# Mutating an antibody Fv against a nucleotidyl transferase domain protein

The target is a polymerase nucleotidyl transferase domain-containing protein from Thermosediminibacteraceae.

Target sequence (residues written without a prefix): MVKAKNEIMEIISDYTGKLRKYIKINRVILFGSYAKGDALKESDVDLAIVSEDFGKMSFFERLELLYKCWNYDVGADLLGYTPEEFEELANKISFVAEILKTGIDVTSNNEKEGA

Starting Fv (heavy chain H:, light chain L:, each numbered sequentially): VH: DVQLQESGPSLVKPSQTLSLTCSVTGDTNPNRFSSWIRKFPGNRLEYMGYVLGRRTGGYNPSLKSRISITRDTSKNQYYLDLNSVTTEDTATYYCANMLFDYWGQGTLVTVSA VL: DIVLTQSPATLSVTPGNSVSLSCRASQSVDWYVHWYQQKSHESPRLLIKYAKTLMSGIPSRFSGSGSGTDFTLSINSVETEDFGMYFCQQDKGENPTFGGGTKLEIK

Predicted complex (target, then binder):
């Protein structure tokens, strides 16, 4: 059975809470099938995390951090960008531009639901 | 304590597929242990690739046409398949985490007719 | 690919003396260089992360320095347990690479 959107939002809130122990989070964007509403049982949660702190981290450091904080019953594809990287790619024909077209910015929802 | 253990055949014939398993114990987070590295005779080390999510992974470009790295998160196991092997694929194969601070013991695979 | 060239290929030393091992990158890798020790029949052991950061449990006689393209692993007063292979490794980008290694052997 596919997880309900409110369950996914609770997972995202808990996850970003864990991440905030390590990095300042500028934006969180849910994209892919859960954002579109066509998720299947085996669908991953697709998140783009924007943080200025990624500028001090290598490609593998970003992945290690993002994935070590993910310990939930649903799989994930997790992407990390600096604000500069995200803005630059958003202005091109790129995967980030596609994320912005179809994704849901959930930054404010998670901050309101924190603590 | 975290432990990594490679397993699989020690001898593979040319043109066959080399298949290895990495089993992880002592840490239940399946997203921490995902990389394969090999060491050739003569002590040259080569990064092979990693897998983290359905779409999050990457392969060394020199192996990209022949390699597949997959996982079974319920078993905390990671799998390496290397297709169409030759004697030049004879090496000790290691699994490791993303940042290479945890390594398995390594397993020697000889490719010989 | 970023090529790491280690020198010398073999270094013979009497225990008690100090040594320096070189790793030179074909292009800047900033500080994203790591050093490993590998003894016979063992897996690699991470000694130094990010050029200079000594890993927990590694003796203080080991130290690292450098940035950009030139990196050095130093061993002050080599002990008999230090003999073996030493590798540098970079991970600035998506394709990590290793140096060819330096064999540290007893003189």
């Amino acid at each position: 059975m596919v997880k309900a959107k409110n369950e996914i939002m609770e997972i995202i809130s808990d996850y970003t809470g864990k991440l905030r122990k390590y990095i300042k989070i500028n934006r969180v964007i849910l994209f892919g099938s859960y954002a579109k509403g066509d998720a299947l049982k085996e669908s991953d949660v697709d998140l783009a995390i924007v943080s200025e702190d990624f500028g001090k981290m290598s490609f593998f450091e970003r992945l290690e951090l993002l994935y070590k904080c993910w310990n939930y019953d649903v799989g994930a594809d997790l992407l990390g960008y600096t604000p500069e990287e995200f803005e630059e790619l958003a202005n091109k024909i790129s995967f980030v531009a596609e994320i912005l077209k179809t994704g849901i910015d959930v930054t404010s929802n998670n901050e309101k639901e924190g603590a | 304590d975290v432990q990594l253990q490679e397993s699989g055949p020690s001898l593979v014939k040319p043109s066959q597929t080399l298949s290895l398993t990495c089993s992880v114990t002592g840490d239940t987070n399946p997203n921490r242990f995902s990389s394969w590295i090999r060491k050739f005779p003569g002590n040259r080390l080569e990064y092979m690739g990693y897998v983290l999510g359905r779409r999050t992974g990457g392969y060394n470009p020199s192996l990209k046409s022949r390699i597949s790295i997959t996982r079974d998160t319920s078993k905390n196991q990671y799998y390496l398949d290397l297709n169409s092997v030759t004697t030049e694929d004879t090496a000790t194969y290691y699994c490791a985490n993303m940042l290479f601070d945890y390594w398995g013991q390594g397993t020697l695979v000889t490719v010989s007719a | 690919d970023i090529v790491l060239t280690q020198s010398p290929a073999t270094l013979s030393v009497t225990p008690g003396n100090s040594v320096s091992l070189s790793c030179r990158a074909s292009q800047s890798v900033d500080w994203y260089v790591h050093w490993y020790q590998q003894k016979s029949h063992e897996s690699p052991r991470l000694l130094i992360k990010y050029a200079k950061t000594l890993m927990s449990g590694i003796p203080s006689r080991f130290s690292g320095s450098g940035s950009g393209t030139d990196f050095t692993l130093s061993i002050n007063s080599v002990e008999t347990e230090d003999f073996g292979m030493y590798f540098c490794q970079q991970d600035k980008g998506e394709n990590p690479t290793f140096g060819g290694g330096t064999k540290l052997e007893i003189k």

All structures here are modeled, and the effects on binding are estimates that no experiment has tested.

## H:R32G and H:R55H

H:R32G with H:R55H is predicted to be a neutral change, so the starting design remains the running best. H:R32 only grazes the target, leaving glycine little to lose. Histidine at H:55 gives up arginine's packing and backbone hydrogen bond with D77 but bonds to D44, apparently an even trade.

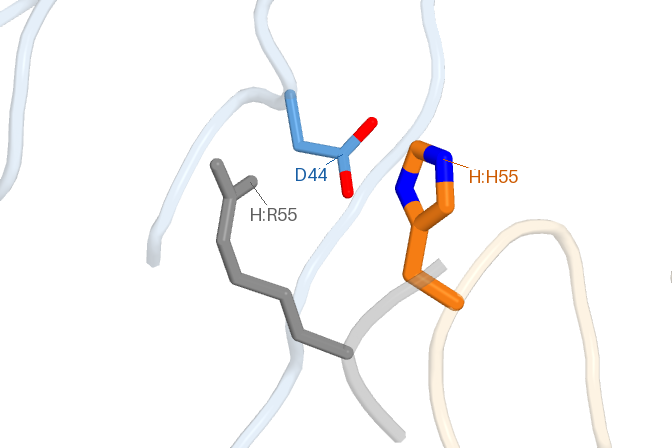
H:R55H beside D44, with the old side chain in gray, the new one in orange and target residues in blue. In every panel, a dashed line is a polar contact in that particular model; the text goes by what most predictions agree on, which may be fewer bonds.

## H:N31A and H:R54Y

Grafting H:N31A and H:R54Y onto the running best loosens its predicted grip. Alanine loses asparagine's packing on Y67, and tyrosine keeps neither arginine's packing on D44 nor the backbone hydrogen bond to it. A positive charge may suit that acidic neighbor better, though either mutation could be responsible.

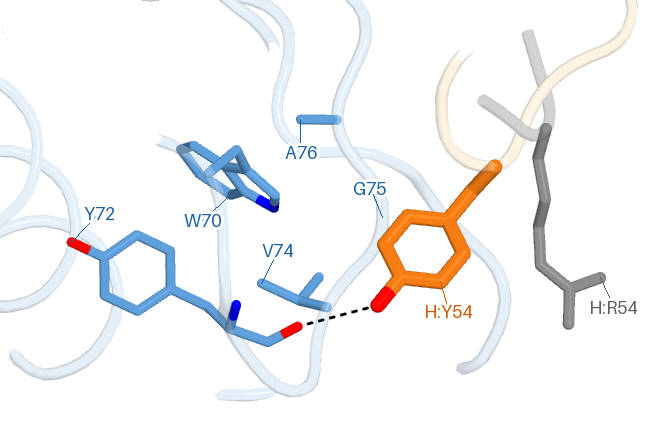
H:R54Y with target residues W70, Y72, V74, G75 and A76.

## H:R32Y, H:Y50L and H:L52Y

Let's talk about H:R32Y, H:Y50L and H:L52Y. They leave predicted binding about the same and are not kept. Leucine at H:50 holds F60 but releases F59 and L63, both of which the new H:Y52 covers. Moving the ring seems to preserve coverage of this hydrophobic patch. H:Y32 finds no lasting partner.

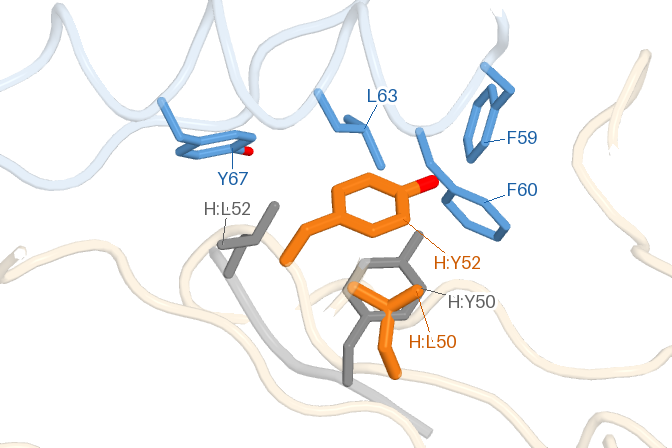
H:L52Y and H:Y50L with F59, F60, L63 and Y67.

## H:R54H, L:G93P and L:P96L

In the model, H:R54H, L:G93P and L:P96L seem to hurt binding. Replacing H:R54 again removes its hold on D44, and the histidine merely brushes G75. In CDR-L3, proline at L:93 makes no stable contact, while leucine at L:96 still rests on F60. Losing D44 is a plausible cause.

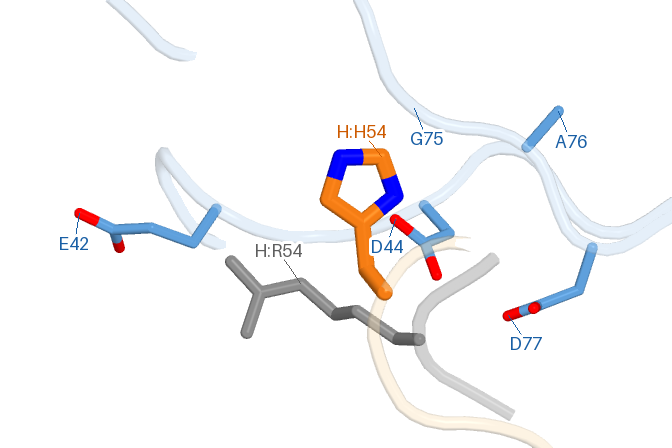
H:R54H near E42, D44, G75 and D77.

## H:R55Y, H:M98L and L:W31R

H:R55Y, H:M98L and L:W31R give what is predicted to be a better binder, which becomes the running best. In CDR-H2, H:Y55 retains the contacts with D77 and also packs against F31, D46 and F95, a partly aromatic surface that should suit a ring. H:L98 keeps F60 and L63 but leaves E64.

In CDR-L1, a tryptophan that hardly reached K56 becomes an arginine forming a salt bridge with E61. Framework residue H:R71 gains a salt bridge with D44. Better packing and charge pairing may both contribute.

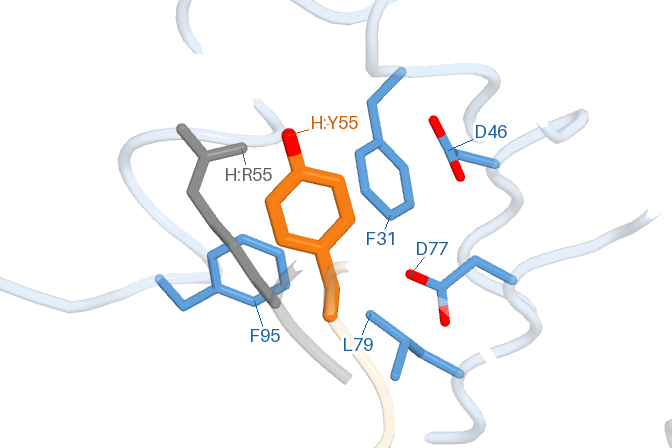
H:R55Y among F31, D46, D77, L79 and F95.

## H:L52F, H:L98V and L:Y50H

Adding H:L52F, H:L98V and L:Y50H greatly weakens the predicted grip. Both heavy-chain positions lose L63, and L:50 switches its hydrogen bond from E64 to E61. The Fv shifts, separating H:Y55 from F31 and breaking the H:R54 backbone bond to D77. Altered packing around L63 may have unsettled the wider interface.

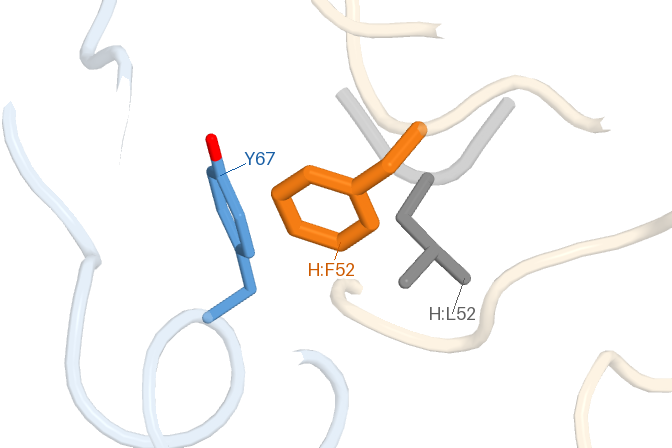
H:L52F beside Y67.

## H:N29Q and L:P96L

Consider H:N29Q with L:P96L. The pair helps predicted binding and is carried forward. In CDR-H1, asparagine's hydrogen bond to the W70 backbone gives way to one from the longer glutamine to the Y72 backbone, along with packing on N71. L:96 touches F60 before and after, though leucine may fit it differently, so the credit cannot be divided.

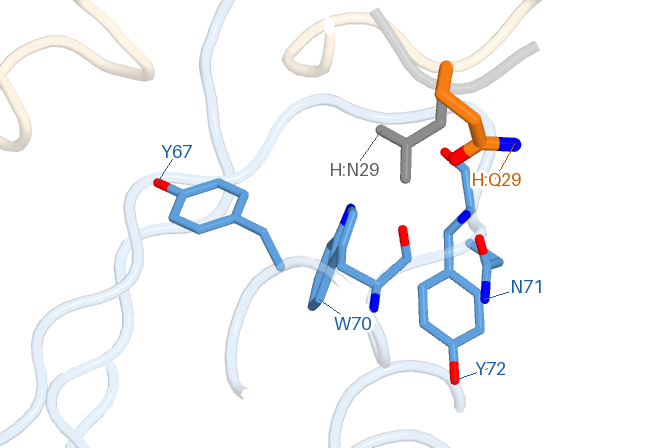
H:N29Q with Y67, W70, N71 and Y72.

## H:L99F, L:D91S and L:E94R

H:L99F, L:D91S and L:E94R appear to help modeled binding, and they join the running best. Phenylalanine in CDR-H3 keeps E64 and extends to L63. L:S91 trades packing on F60 for a backbone hydrogen bond to S58, while L:R94 lies against F59 as glutamate did. H:R32 also gains a hydrogen bond to N71, which H:Q29 no longer packs against. Shedding negative charge may suit a site that includes E61 and E64.

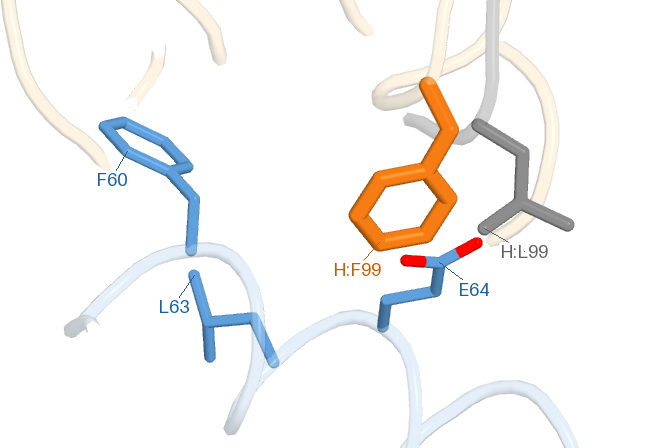
H:L99F with F60, L63 and E64.

## H:G53Y, H:F99G and L:G93Q

H:G53Y, H:F99G and L:G93Q are expected to make a worse binder. Glycine at H:99 removes the ring that lay on L63 and E64, and L:Q93 engages nothing steadily. H:Y53 reaches D77, but CDR-H1 loses contacts with Y67, N71 and A76. These losses apparently outweigh the new packing.

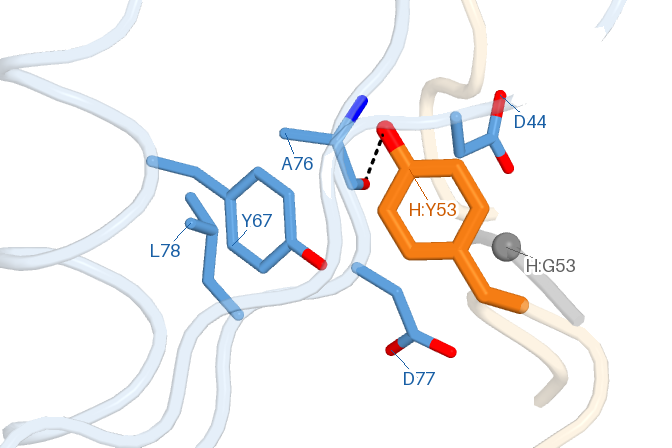
H:G53Y near D44, Y67, A76 and D77.

## H:N31V and L:Y32S

Putting H:N31V and L:Y32S into the running best loosens its computed hold. L:Y32 packs against S58 and E61 and hydrogen-bonds to E61 and the backbones of K56 and S58. Serine keeps a hydroxyl but is probably too short to do that work. Valine at H:31 also loses Y67 and the bond to the A76 backbone.

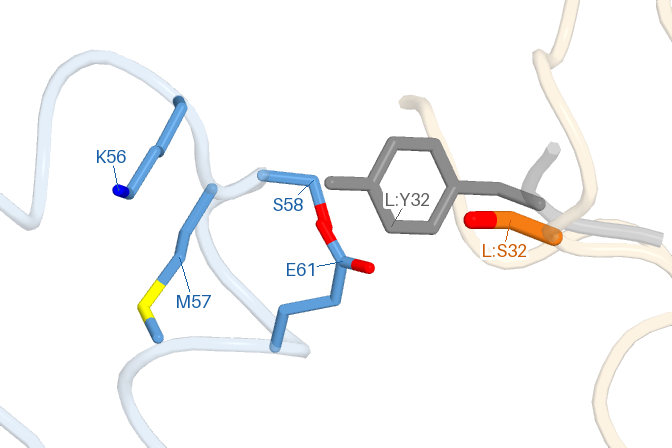
L:Y32S with K56, M57, S58 and E61.

## H:P30S, H:G53A and L:M55E

Now take H:P30S, H:G53A and L:M55E. They hurt predicted binding. Serine loses proline's packing on G75, and its neighbors H:Q29 and H:N31 lose their contacts, suggesting that the rigid proline helps shape CDR-H1. Yet H:A53 now meets D77, and H:N31 also let go in the design with H:G53Y, so crowding is another possibility. L:55 has no stable contact either way.

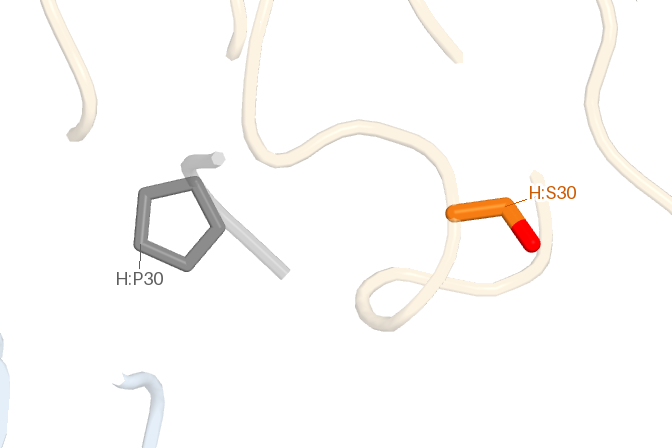
H:P30S, with no target residue near enough to draw.

## H:Y50T and L:K49A

H:Y50T and L:K49A seem not to matter for predicted binding, and the running best stays. Threonine surrenders most of the packing on F60 and L63, and alanine removes a framework salt bridge to E64. New contacts may compensate, including H:L98 on Y67 and a hydrogen bond from H:T56 to the L78 backbone.

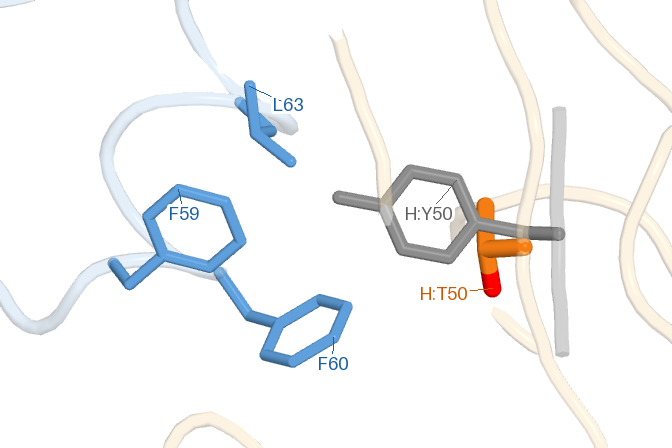
H:Y50T with F59, F60 and L63.

## H:N31P, H:F99N and L:K92L

H:N31P, H:F99N and L:K92L amount to a roughly neutral change in the model and are not adopted. Proline loses Y67 and A76, although H:R32 picks up Y67. H:N99 keeps E64 but not L63, and L:92 still only skims S58. Neither H:N31 nor the ring at H:99 looks indispensable.

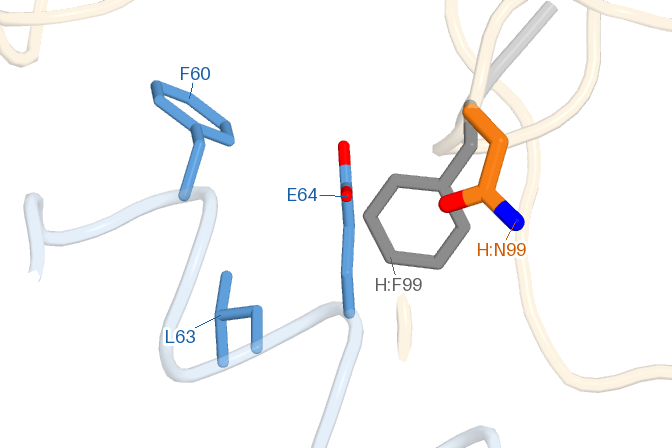
H:F99N beside F60, L63 and E64.

## H:Y50W, H:Y55D and L:K49R

Grafting on H:Y50W, H:Y55D and L:K49R weakens the expected grip. Tryptophan adds F59 and arginine preserves the E64 salt bridge, so suspicion falls on H:Y55D. Aspartate loses all the tyrosine's contacts, plausibly because it is short and repelled by D46 and D77. The neighboring backbone bonds from H:R54 and H:T56 to D77 disappear too.

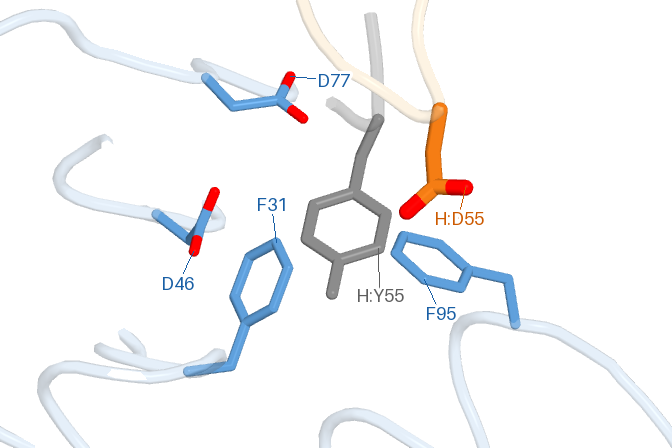
H:Y55D with F31, D46, D77 and F95.

## H:L98V and L:Y32H

Let's look at H:L98V and L:Y32H. Together they reduce predicted binding. The shorter valine again reaches F60 but misses L63. Histidine keeps packing on S58 and a hydrogen bond to E61, but lacks tyrosine's bonds to the target backbone. Reach may matter at both positions.

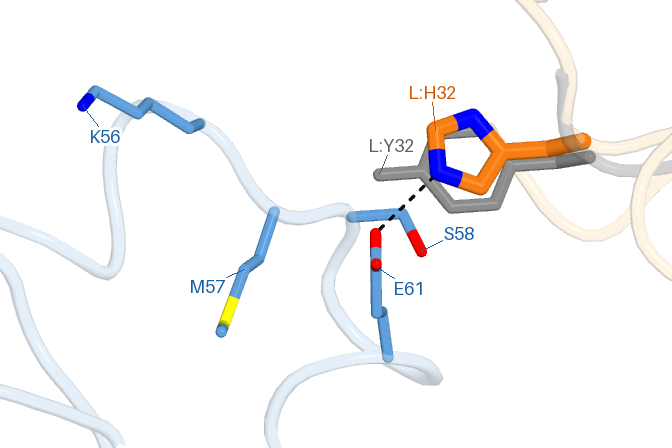
L:Y32H beside K56, M57, S58 and E61.

## H:L98W and L:R31E

H:L98W and L:R31E appear to harm computed binding. Tryptophan loses both F60 and L63, perhaps because it cannot fit where leucine sat. Glutamate at L:31 loses the bond to the K56 backbone and the salt bridge with E61, which would now be expected to repel it.

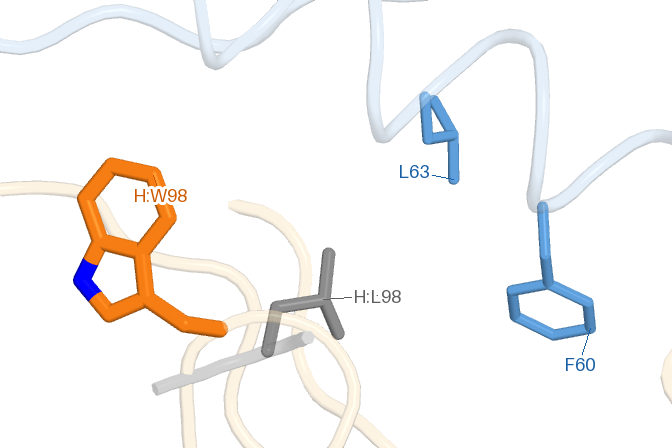
H:L98W with F60 and L63.

## H:Y55F, L:R31N and L:Y50L

The prediction for H:Y55F, L:R31N and L:Y50L is a worse binder. Phenylalanine preserves every contact at H:55, which points toward the light chain. There, asparagine loses K56 and E61, while leucine loses the packing on E61 and E64 and cannot replace tyrosine's hydrogen bond to E64.

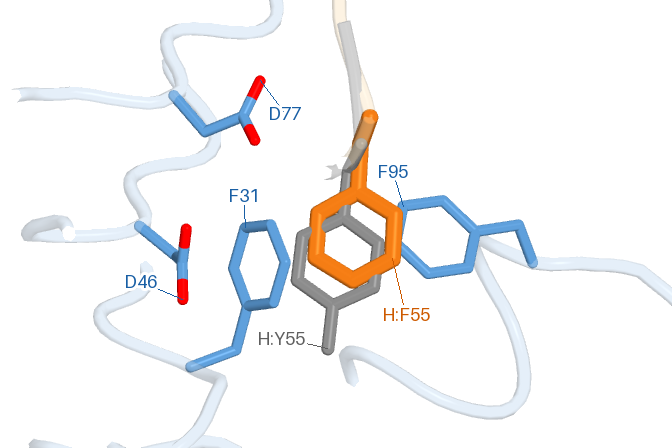
H:Y55F among F31, D46, D77 and F95.

## H:L52W and L:G93F

Introducing H:L52W and L:G93F loosens the modeled grip. Tryptophan gains L63 and a hydrogen bond to Y67, but H:N31 loses Y67, H:R32 loses N71 and H:T56 loses its backbone bond to D77. The bulky ring may gain its contacts at its neighbors' expense. L:F93 only grazes F60, as glycine did.

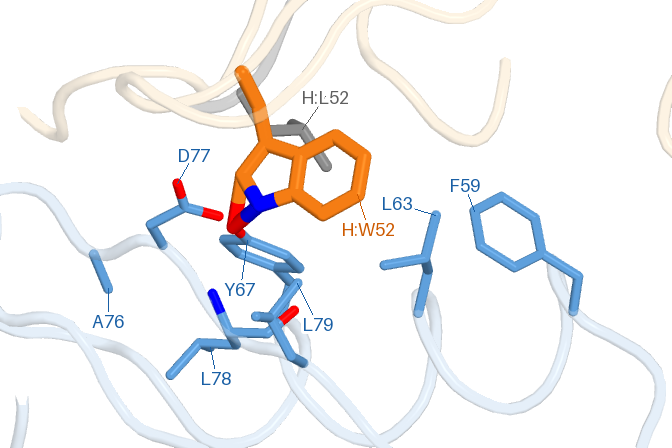
H:L52W with F59, L63, Y67 and D77.

## The resulting Fv

The best design overall combines H:N29Q, H:R55Y, H:M98L, H:L99F, L:W31R, L:D91S, L:E94R and L:P96L. It is predicted to bind far better than the start, with moderate confidence in the modeled interface.

Final Fv: VH: DVQLQESGPSLVKPSQTLSLTCSVTGDTQPNRFSSWIRKFPGNRLEYMGYVLGRYTGGYNPSLKSRISITRDTSKNQYYLDLNSVTTEDTATYYCANLFFDYWGQGTLVTVSA VL: DIVLTQSPATLSVTPGNSVSLSCRASQSVDRYVHWYQQKSHESPRLLIKYAKTLMSGIPSRFSGSGSGTDFTLSINSVETEDFGMYFCQQSKGRNLTFGGGTKLEIK

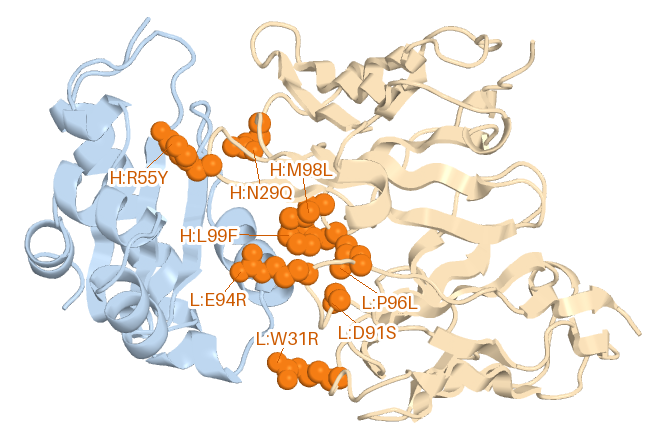
The final complex, with the target in pale blue, the Fv in pale orange and mutated side chains as orange spheres.

## What this target wants from a binder

Because mutations came in groups, preferences at single positions are inferences. The predictions favor an aromatic residue at H:55 against F31, D46 and F95, with the backbone of H:54 to H:56 bonded to D77. On the helical patch of F60, L63 and Y67, they favor medium-sized hydrophobic side chains, with leucine at H:98, H:52 and L:96. Phenylalanine fits at H:99, although that position, H:50 and H:31 each tolerate some change.

Around the acidic residues, they favor positive charges and hydrogen bond donors: arginine at L:31 and tyrosines at L:32 and L:50 for E61 and E64, and arginines at H:54 and H:71 near D44 and D77. In CDR-H1, they favor H:Q29 and H:P30 along the target loop containing Y72 and G75.

They disfavor acids at H:55 or L:31, smaller side chains at L:32, valine or tryptophan at H:98, and added bulk at H:53. Phenylalanine and tryptophan at H:52 also appear in poorer designs, while tyrosine is tolerated in a design that shrinks H:50. An extra contact seems to be worth little if it pulls the surrounding loops out of place.